Changing a nanobody against the polyketide synthase FUM1

The nanobody covers a mostly helical surface on a segment of the highly reducing polyketide synthase FUM1. Aromatic and aliphatic side chains lie there among glutamates and an arginine, and the segment's N-terminus also forms part of the site.

Target sequence: MSNEELSRAVRELSSNIVSLQSDETTSFLATHIGKTLCEFQLRREPGLDLQARLTDIGMDSLVSIEIRAWIRQWLGVDLATLENVGSGNLHKLAVTVQKRMMIAKHNSKT

Starting nanobody: DVQLQASGGGSVQAGGSLRLSCVASQNIFSNSMTGWYRQVPGSQRERVALIIDDETYYAGSVEGRFTISRDNAKNSIYLQMNNLKPEDSAVYYCRAIGDRIYWGQGTQVTVSS

Backbone model:
């Protein structure tokens, strides 16, 4: 899936709050963020574990800069203050991104 | 699709200089995360120098010796390599991250002692 296709899929998921809140959307985000992290480092992803620590899949200070820029550009979420982008696991990172999307959708309704 | 072509490699003695170029078939470097990687046979490809949000980042082993630059009018990035060492010998690859990740074909750098 290209980054433009991913952006389009995320916009569709964000079109209603029920789909945006779902565990399926959390898993979708975690999977694609994880694939992108592996691609940044030319790592193969043989059975990506969404519960593995981000440091165990290669997150470091430079990779965290790359992934934040990628999330902003292609998922539309700005994690600029990120005390926790490099800590935790893919699932937790995806929940953070998902929560920011829900906040943005609520604000656009008002 | 975007094509990246790396060039400028060659053989030099230790202490010498080389300048690598990477030309894209279309304008990709102005809006993407981009940079140079290198690979020695049998090892993983490693980061050398990157441009992210107009800031530059270098591997510690090359900082102060290598300089990455970008010329958007020529759809190009460059790597100026000074004070080359035998351990800099590798195939050097350019990368751009746009709609997908694009890699150049690589250019060989060989530094003899």
């Amino acid at each position: 899936m290209s980054n433009e296709e991913l952006s389009r899929a995320v916009r569709e998921l964000s079109s209603n709050i029920v789909s945006l809140q779902s565990d399926e959307t959390t898993s979708f985000l975690a999977t694609h963020i994880g694939k992108t992290l592996c691609e940044f480092q030319l790592r193969r992803e043989p059975g990506l574990d969404l519960q593995a620590r981000l440091t165990d899949i290669g997150m470091d200070s430079l990779v965290s800069i790359e992934i934040r820029a990628w999330i902003r550009q292609w998922l539309g979420v700005d994690l600029a203050t990120l005390e926790n982008v490099g800590s935790g696991n893919l699932h937790k990172l995806a929940v953070t991104v998902q929560k920011r999307m829900m906040i943005a959708k609520h604000n656009s309704k008002t | 699709d975007v094509q990246l072509q790396a060039s400028g490699g060659g053989s030099v003695q230790a202490g010498g200089s080389l300048r690598l170029s990477c030309v894209a078939s279309q304008n990709i470097f102005s809006n993407s995360m981009t940079g140079w990687y290198r690979q020695v046979p049998g090892s993983q490809r490693e980061r050398v120098a990157l441009i992210i949000d107009d800031e530059t980042y270098y591997a510690g082993s090359v900082e102060g010796r290598f300089t990455i630059s970008r010329d958007n009018a020529k759809n190009s990035i460059y790597l100026q390599m000074n004070n080359l060492k035998p351990e800099d010998s590798a195939v050097y690859y350019c990368r751009a991250i746009g709609d997908r990740i694009y890699w150049g074909q690589g250019t060989q750098v060989t530094v003899s002692s």

All structures and binding outcomes here come from computational prediction, not measurement. Numbering runs sequentially along each chain rather than by an antibody scheme, and residues belong to the nanobody unless assigned to the target. Each variant is made from and compared with the working design, the best so far.

Problem. What follows from combining L50M in CDR2 with D99L in CDR3?

Solution. Predicted binding is reduced. M50 rests against target E66, as leucine does. L99 touches target E4 and W74 and keeps the main-chain pairing with target N3, but loses aspartate's hydrogen bonds to target S2 and the backbone of target N3 and E4. That loss is a plausible cause, though the changes are not separated.

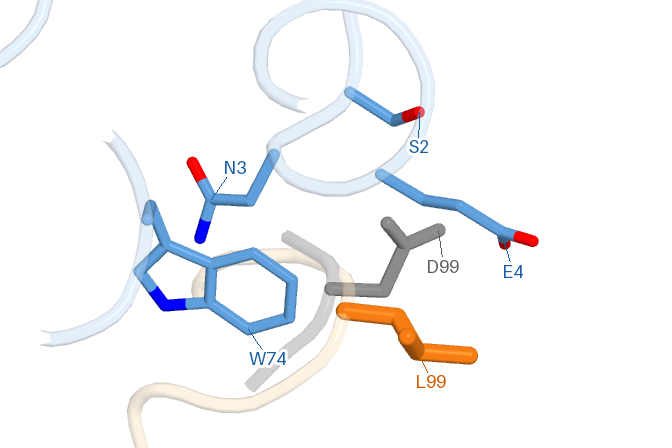
D99L with target S2, N3, E4 and W74, showing the old side chain in gray, the new in orange and target residues in blue. The close-ups each come from a single predicted structure, whose polar contacts are dashed; some don't hold up in repeat predictions, and the text doesn't count them.

Problem. How does Y57E in CDR2 fare?

Solution. Predicted affinity decreases. Glutamate still lies against target L62 and I65, but a charged group probably suits these nonpolar neighbors less well than tyrosine's broad ring.

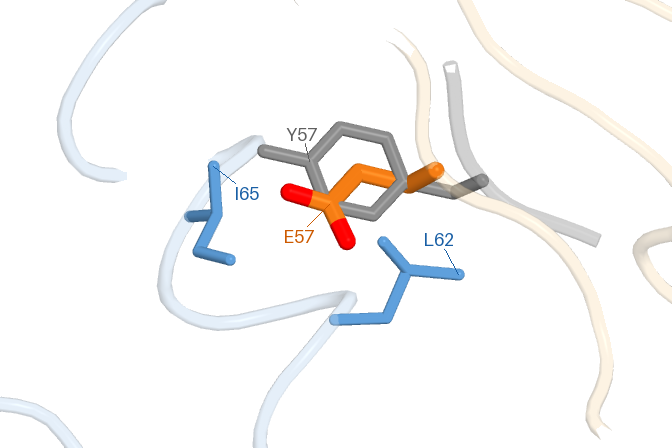
Y57E beside target L62 and I65.

Problem. What happens when L50F in CDR2 accompanies D99R in CDR3?

Solution. The pair reduces predicted binding. F50 adds contact with target L62, R99 forms a salt bridge with target E4, and Y37 gains a hydrogen bond to the backbone of target F40. These gains apparently fail to offset losing aspartate's hydrogen bonds to the target's N-terminus.

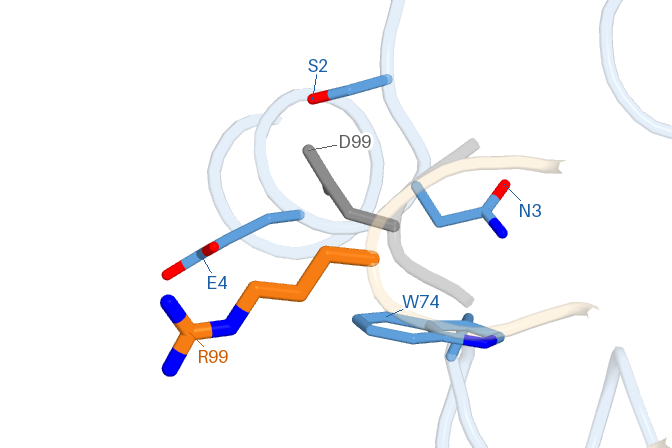
D99R with target S2, N3, E4 and W74.

Problem. What does Y57L in CDR2 do?

Solution. It lowers predicted affinity. Leucine reaches target I65 but not target L62, and I52 loses its own contact with target I65. Nonpolar character alone seems insufficient to replace tyrosine here.

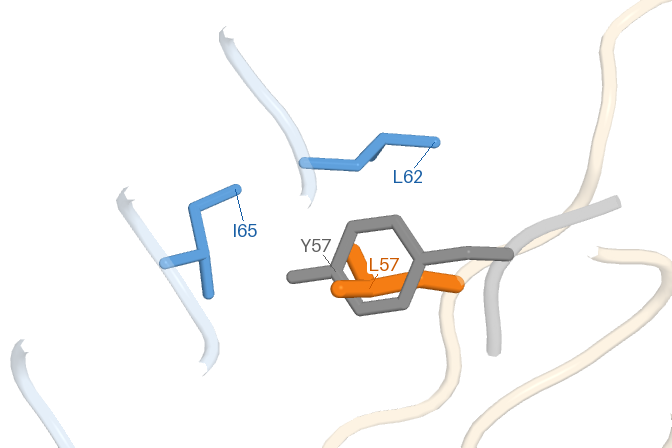
Y57L beside target L62 and I65.

Problem. What is the effect of L50F alone?

Solution. Predicted binding is essentially unchanged, and the change is not kept. The ring stays against target E66 and reaches target L62, while Y57 loses that same leucine, so one contact may simply replace another. This points to D99R as the likely liability in the earlier pair.

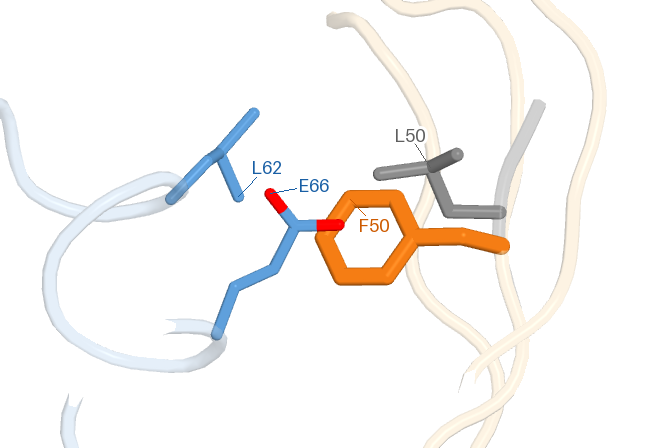
L50F beside target L62 and E66.

Problem. How does CDR2 respond to D53Y together with Y57W?

Solution. Predicted affinity decreases sharply. In the working design, D53 forms a salt bridge with target R72 and Y57 covers target L62 and I65. Neither new residue can be placed reliably, so lost charge pairing and excess bulk are only possible explanations.

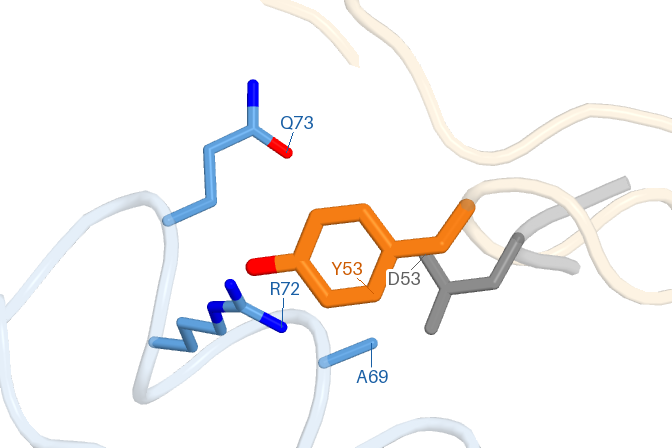
D53Y with target A69, R72 and Q73.

Problem. What comes of I97V with D99N, both in CDR3?

Solution. Predicted binding is improved, and this variant becomes the working design. The smaller valine still meets target F40. Asparagine preserves the side-chain hydrogen bonds to target S2 and the backbone of target N3 and E4, while removing a negative charge near that glutamate. M33 also gains contact with target F40, and R47 a hydrogen bond to its backbone. Relief of repulsion is plausible, but neither change can take sole credit.

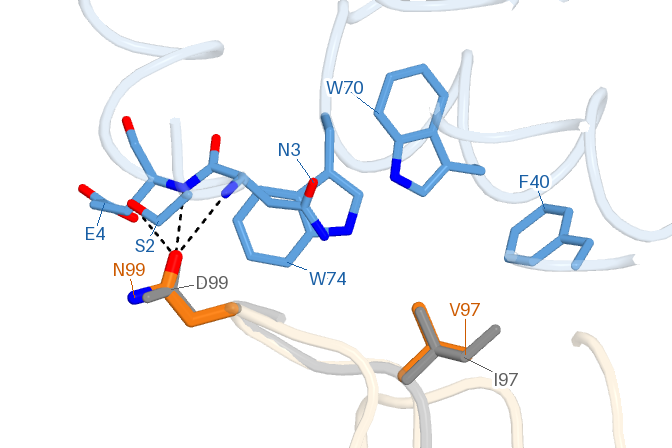
D99N and I97V with target S2, N3, E4, F40, W70 and W74.

Problem. Where do D53E in CDR2 and I101D in CDR3 lead?

Solution. Predicted binding is about unchanged, so the working design stays. E53 keeps the salt bridge with target R72 and adds contact with target A69. D101 gives up isoleucine's packing against target E39 and F40 and puts like charge near that glutamate. R95 trades its salt bridge with target E66 for a hydrogen bond to the backbone of target E39. Gains and losses may cancel.

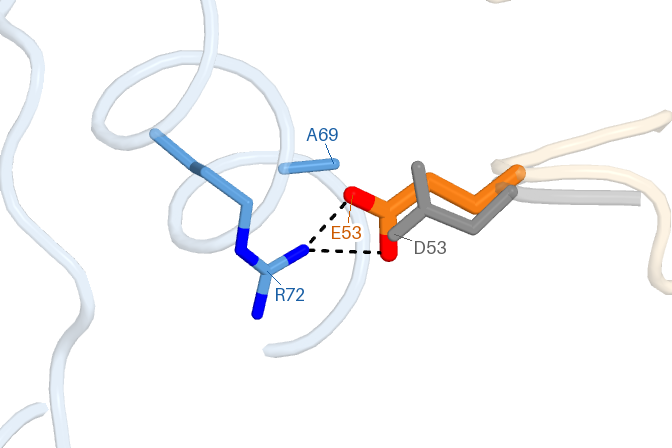
D53E beside target A69 and R72.

Problem. Does T34V in CDR1 make a difference?

Solution. Predicted affinity increases, and T34V joins the working design. Neither residue contacts the target steadily, and M33 loses contact with target A69 and W70, so the contacts do not explain the gain. Replacing a hydroxyl with a methyl group might alter packing within the nanobody.

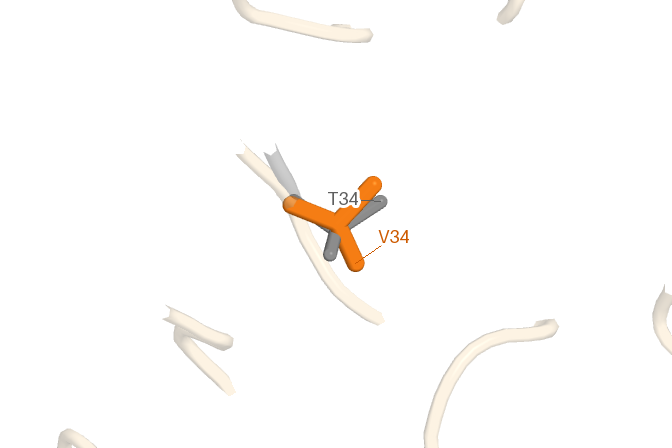
T34V, with no target residue near enough to be drawn.

Problem. What does N99E in CDR3 bring?

Solution. Predicted binding is reduced. Glutamate keeps the main-chain pairing with target N3 but loses asparagine's hydrogen bonds to target S2 and the adjoining backbone. It is probably too long for that arrangement, and it returns a negative charge to the neighborhood of target E4.

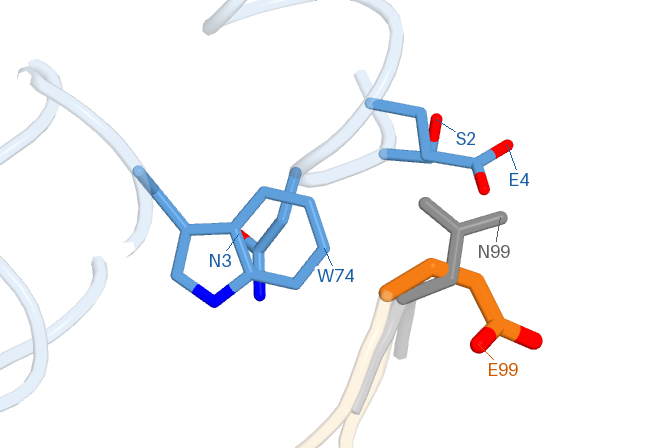
N99E with target S2, N3, E4 and W74.

Problem. How does V97T in CDR3 compare with the working design?

Solution. Predicted affinity decreases greatly. Threonine has nearly valine's shape and still touches target F40, but its hydroxyl is probably costly beside the aromatic ring. New contacts elsewhere, M33 with target W70, Y37 with target E66 and R47 with target V63, do not compensate.

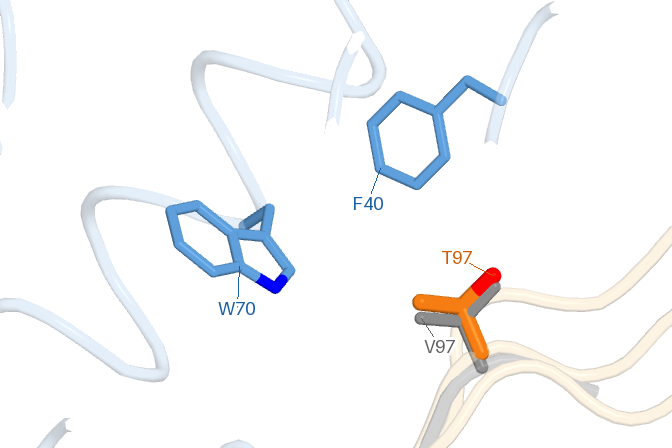
V97T beside target F40 and W70.

Problem. What results from D53M in CDR2 plus G98L in CDR3?

Solution. Together they reduce predicted binding. Methionine lies along target A69 and R72 but cannot form aspartate's salt bridge. L98 keeps its backbone hydrogen bond to target N3, while neighboring N99 loses its side-chain bond to that residue's backbone. Either the missing charge or a disturbed loop could be responsible.

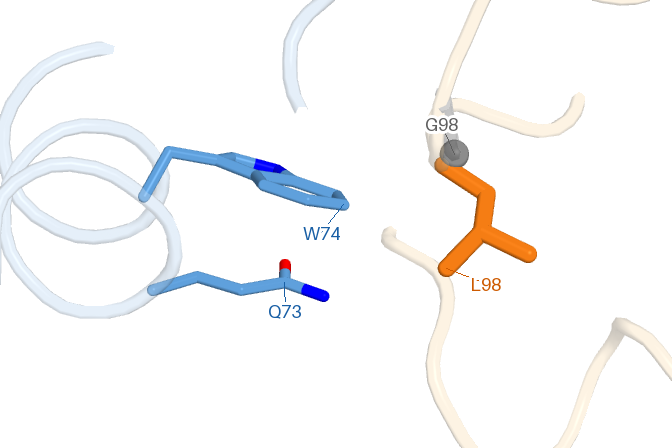
G98L beside target Q73 and W74.

Problem. What if M33N in CDR1 is paired with V97S in CDR3?

Solution. Predicted binding is strongly reduced. M33 and V97 both sit against target F40, whereas their small polar replacements only graze the target. R47 also loses its contact with target L62 and a salt bridge with target E66. As with V97T, the result suggests that target F40 needs nonpolar cover.

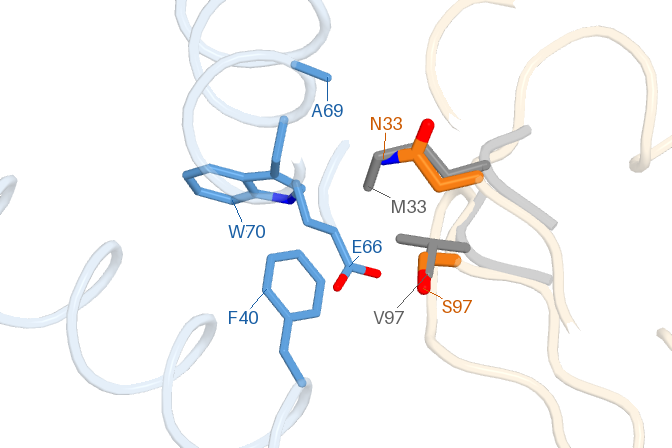
M33N and V97S with target F40, E66, A69 and W70.

Problem. How does R95T in CDR3 turn out?

Solution. There is a large decrease in predicted affinity. Arginine's salt bridge with target E66 disappears, threonine finds no lasting contact, and V97 leaves target F40. Y37 gains a hydrogen bond to target E66, and M33 regains target A69 and W70. Since the D53E and I101D variant loses the same bridge without a net penalty, arginine may also matter by supporting the nearby packing.

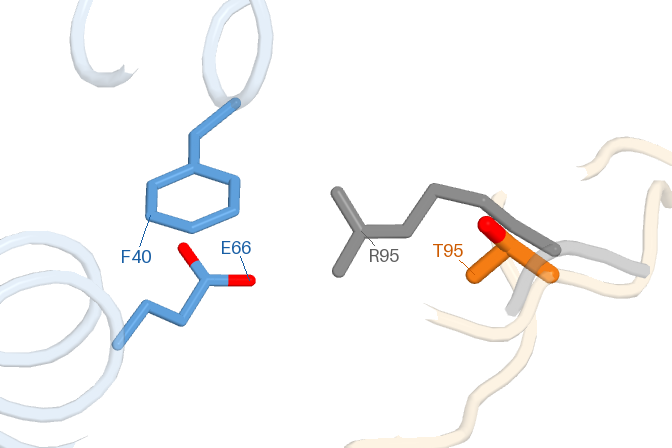
R95T beside target F40 and E66.

Problem. What do V97P and I101E do together in CDR3?

Solution. They greatly reduce predicted binding. P97 loses valine's contact with target F40 and merely brushes target Q73. E101 only skims target F40, where isoleucine rests against both target E39 and F40. Proline may distort the loop and glutamate may be repelled by target E39, but their effects cannot be separated.

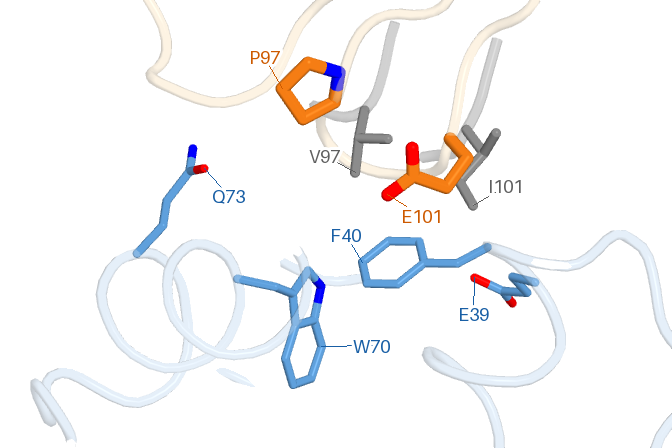
I101E and V97P with target E39, F40, W70 and Q73.

Problem. What is the outcome of M33H in CDR1 with Y57G in CDR2?

Solution. Predicted affinity decreases steeply. Histidine meets target A69 and W70 in place of methionine's partners, target F40 and E66. Glycine loses target I65 and scarcely reaches target L62, and R47 loses its salt bridge with target E66. Weaker packing in both regions probably contributes.

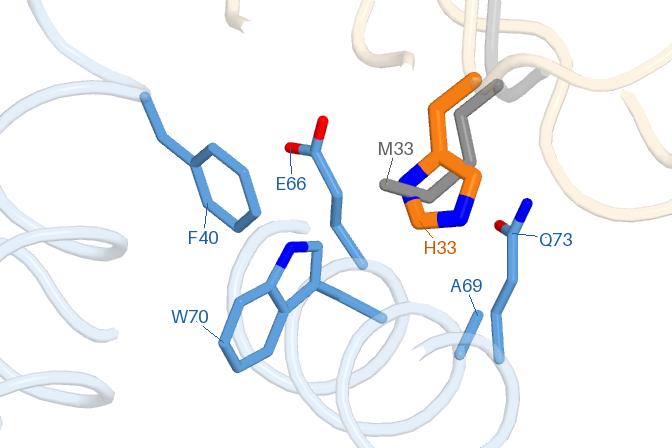
M33H with target F40, E66, A69, W70 and Q73.

The best design overall carries T34V, I97V and D99N. Its predicted binding is greatly improved over the start, and its interface is modelled with moderate confidence.

Final nanobody: DVQLQASGGGSVQAGGSLRLSCVASQNIFSNSMVGWYRQVPGSQRERVALIIDDETYYAGSVEGRFTISRDNAKNSIYLQMNNLKPEDSAVYYCRAVGNRIYWGQGTQVTVSS

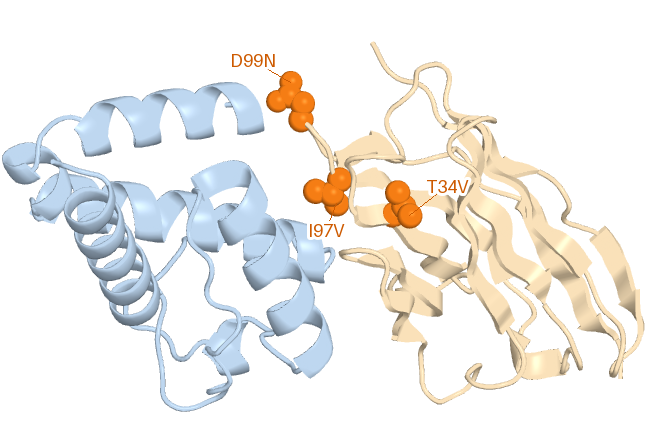
The final complex, with the target pale blue, the nanobody pale orange and side chains that differ from the start as orange spheres.

The predictions favor nonpolar cover for target F40, supplied by M33, V97 and I101, and for target L62 and I65, supplied by L50, I52 and Y57. Tyrosine is preferred to glutamate or leucine at position 57, while position 50 tolerates phenylalanine. Valine is favored over threonine at position 34, despite making no steady target contact.

Around these patches, the favored design pairs opposite charges: R47 and R95 with target E66, and D53 with target R72. At the target's N-terminus, it uses the backbone of G98 and a short, neutral, hydrogen-bonding side chain at position 99. The predictions argue against polar residues at 97, shortening R95 to threonine, and side chains at 99 that give up those hydrogen bonds. On the weaker evidence of paired changes, they also discourage polar residues at 33, proline at 97 and removing the negative charge at 53.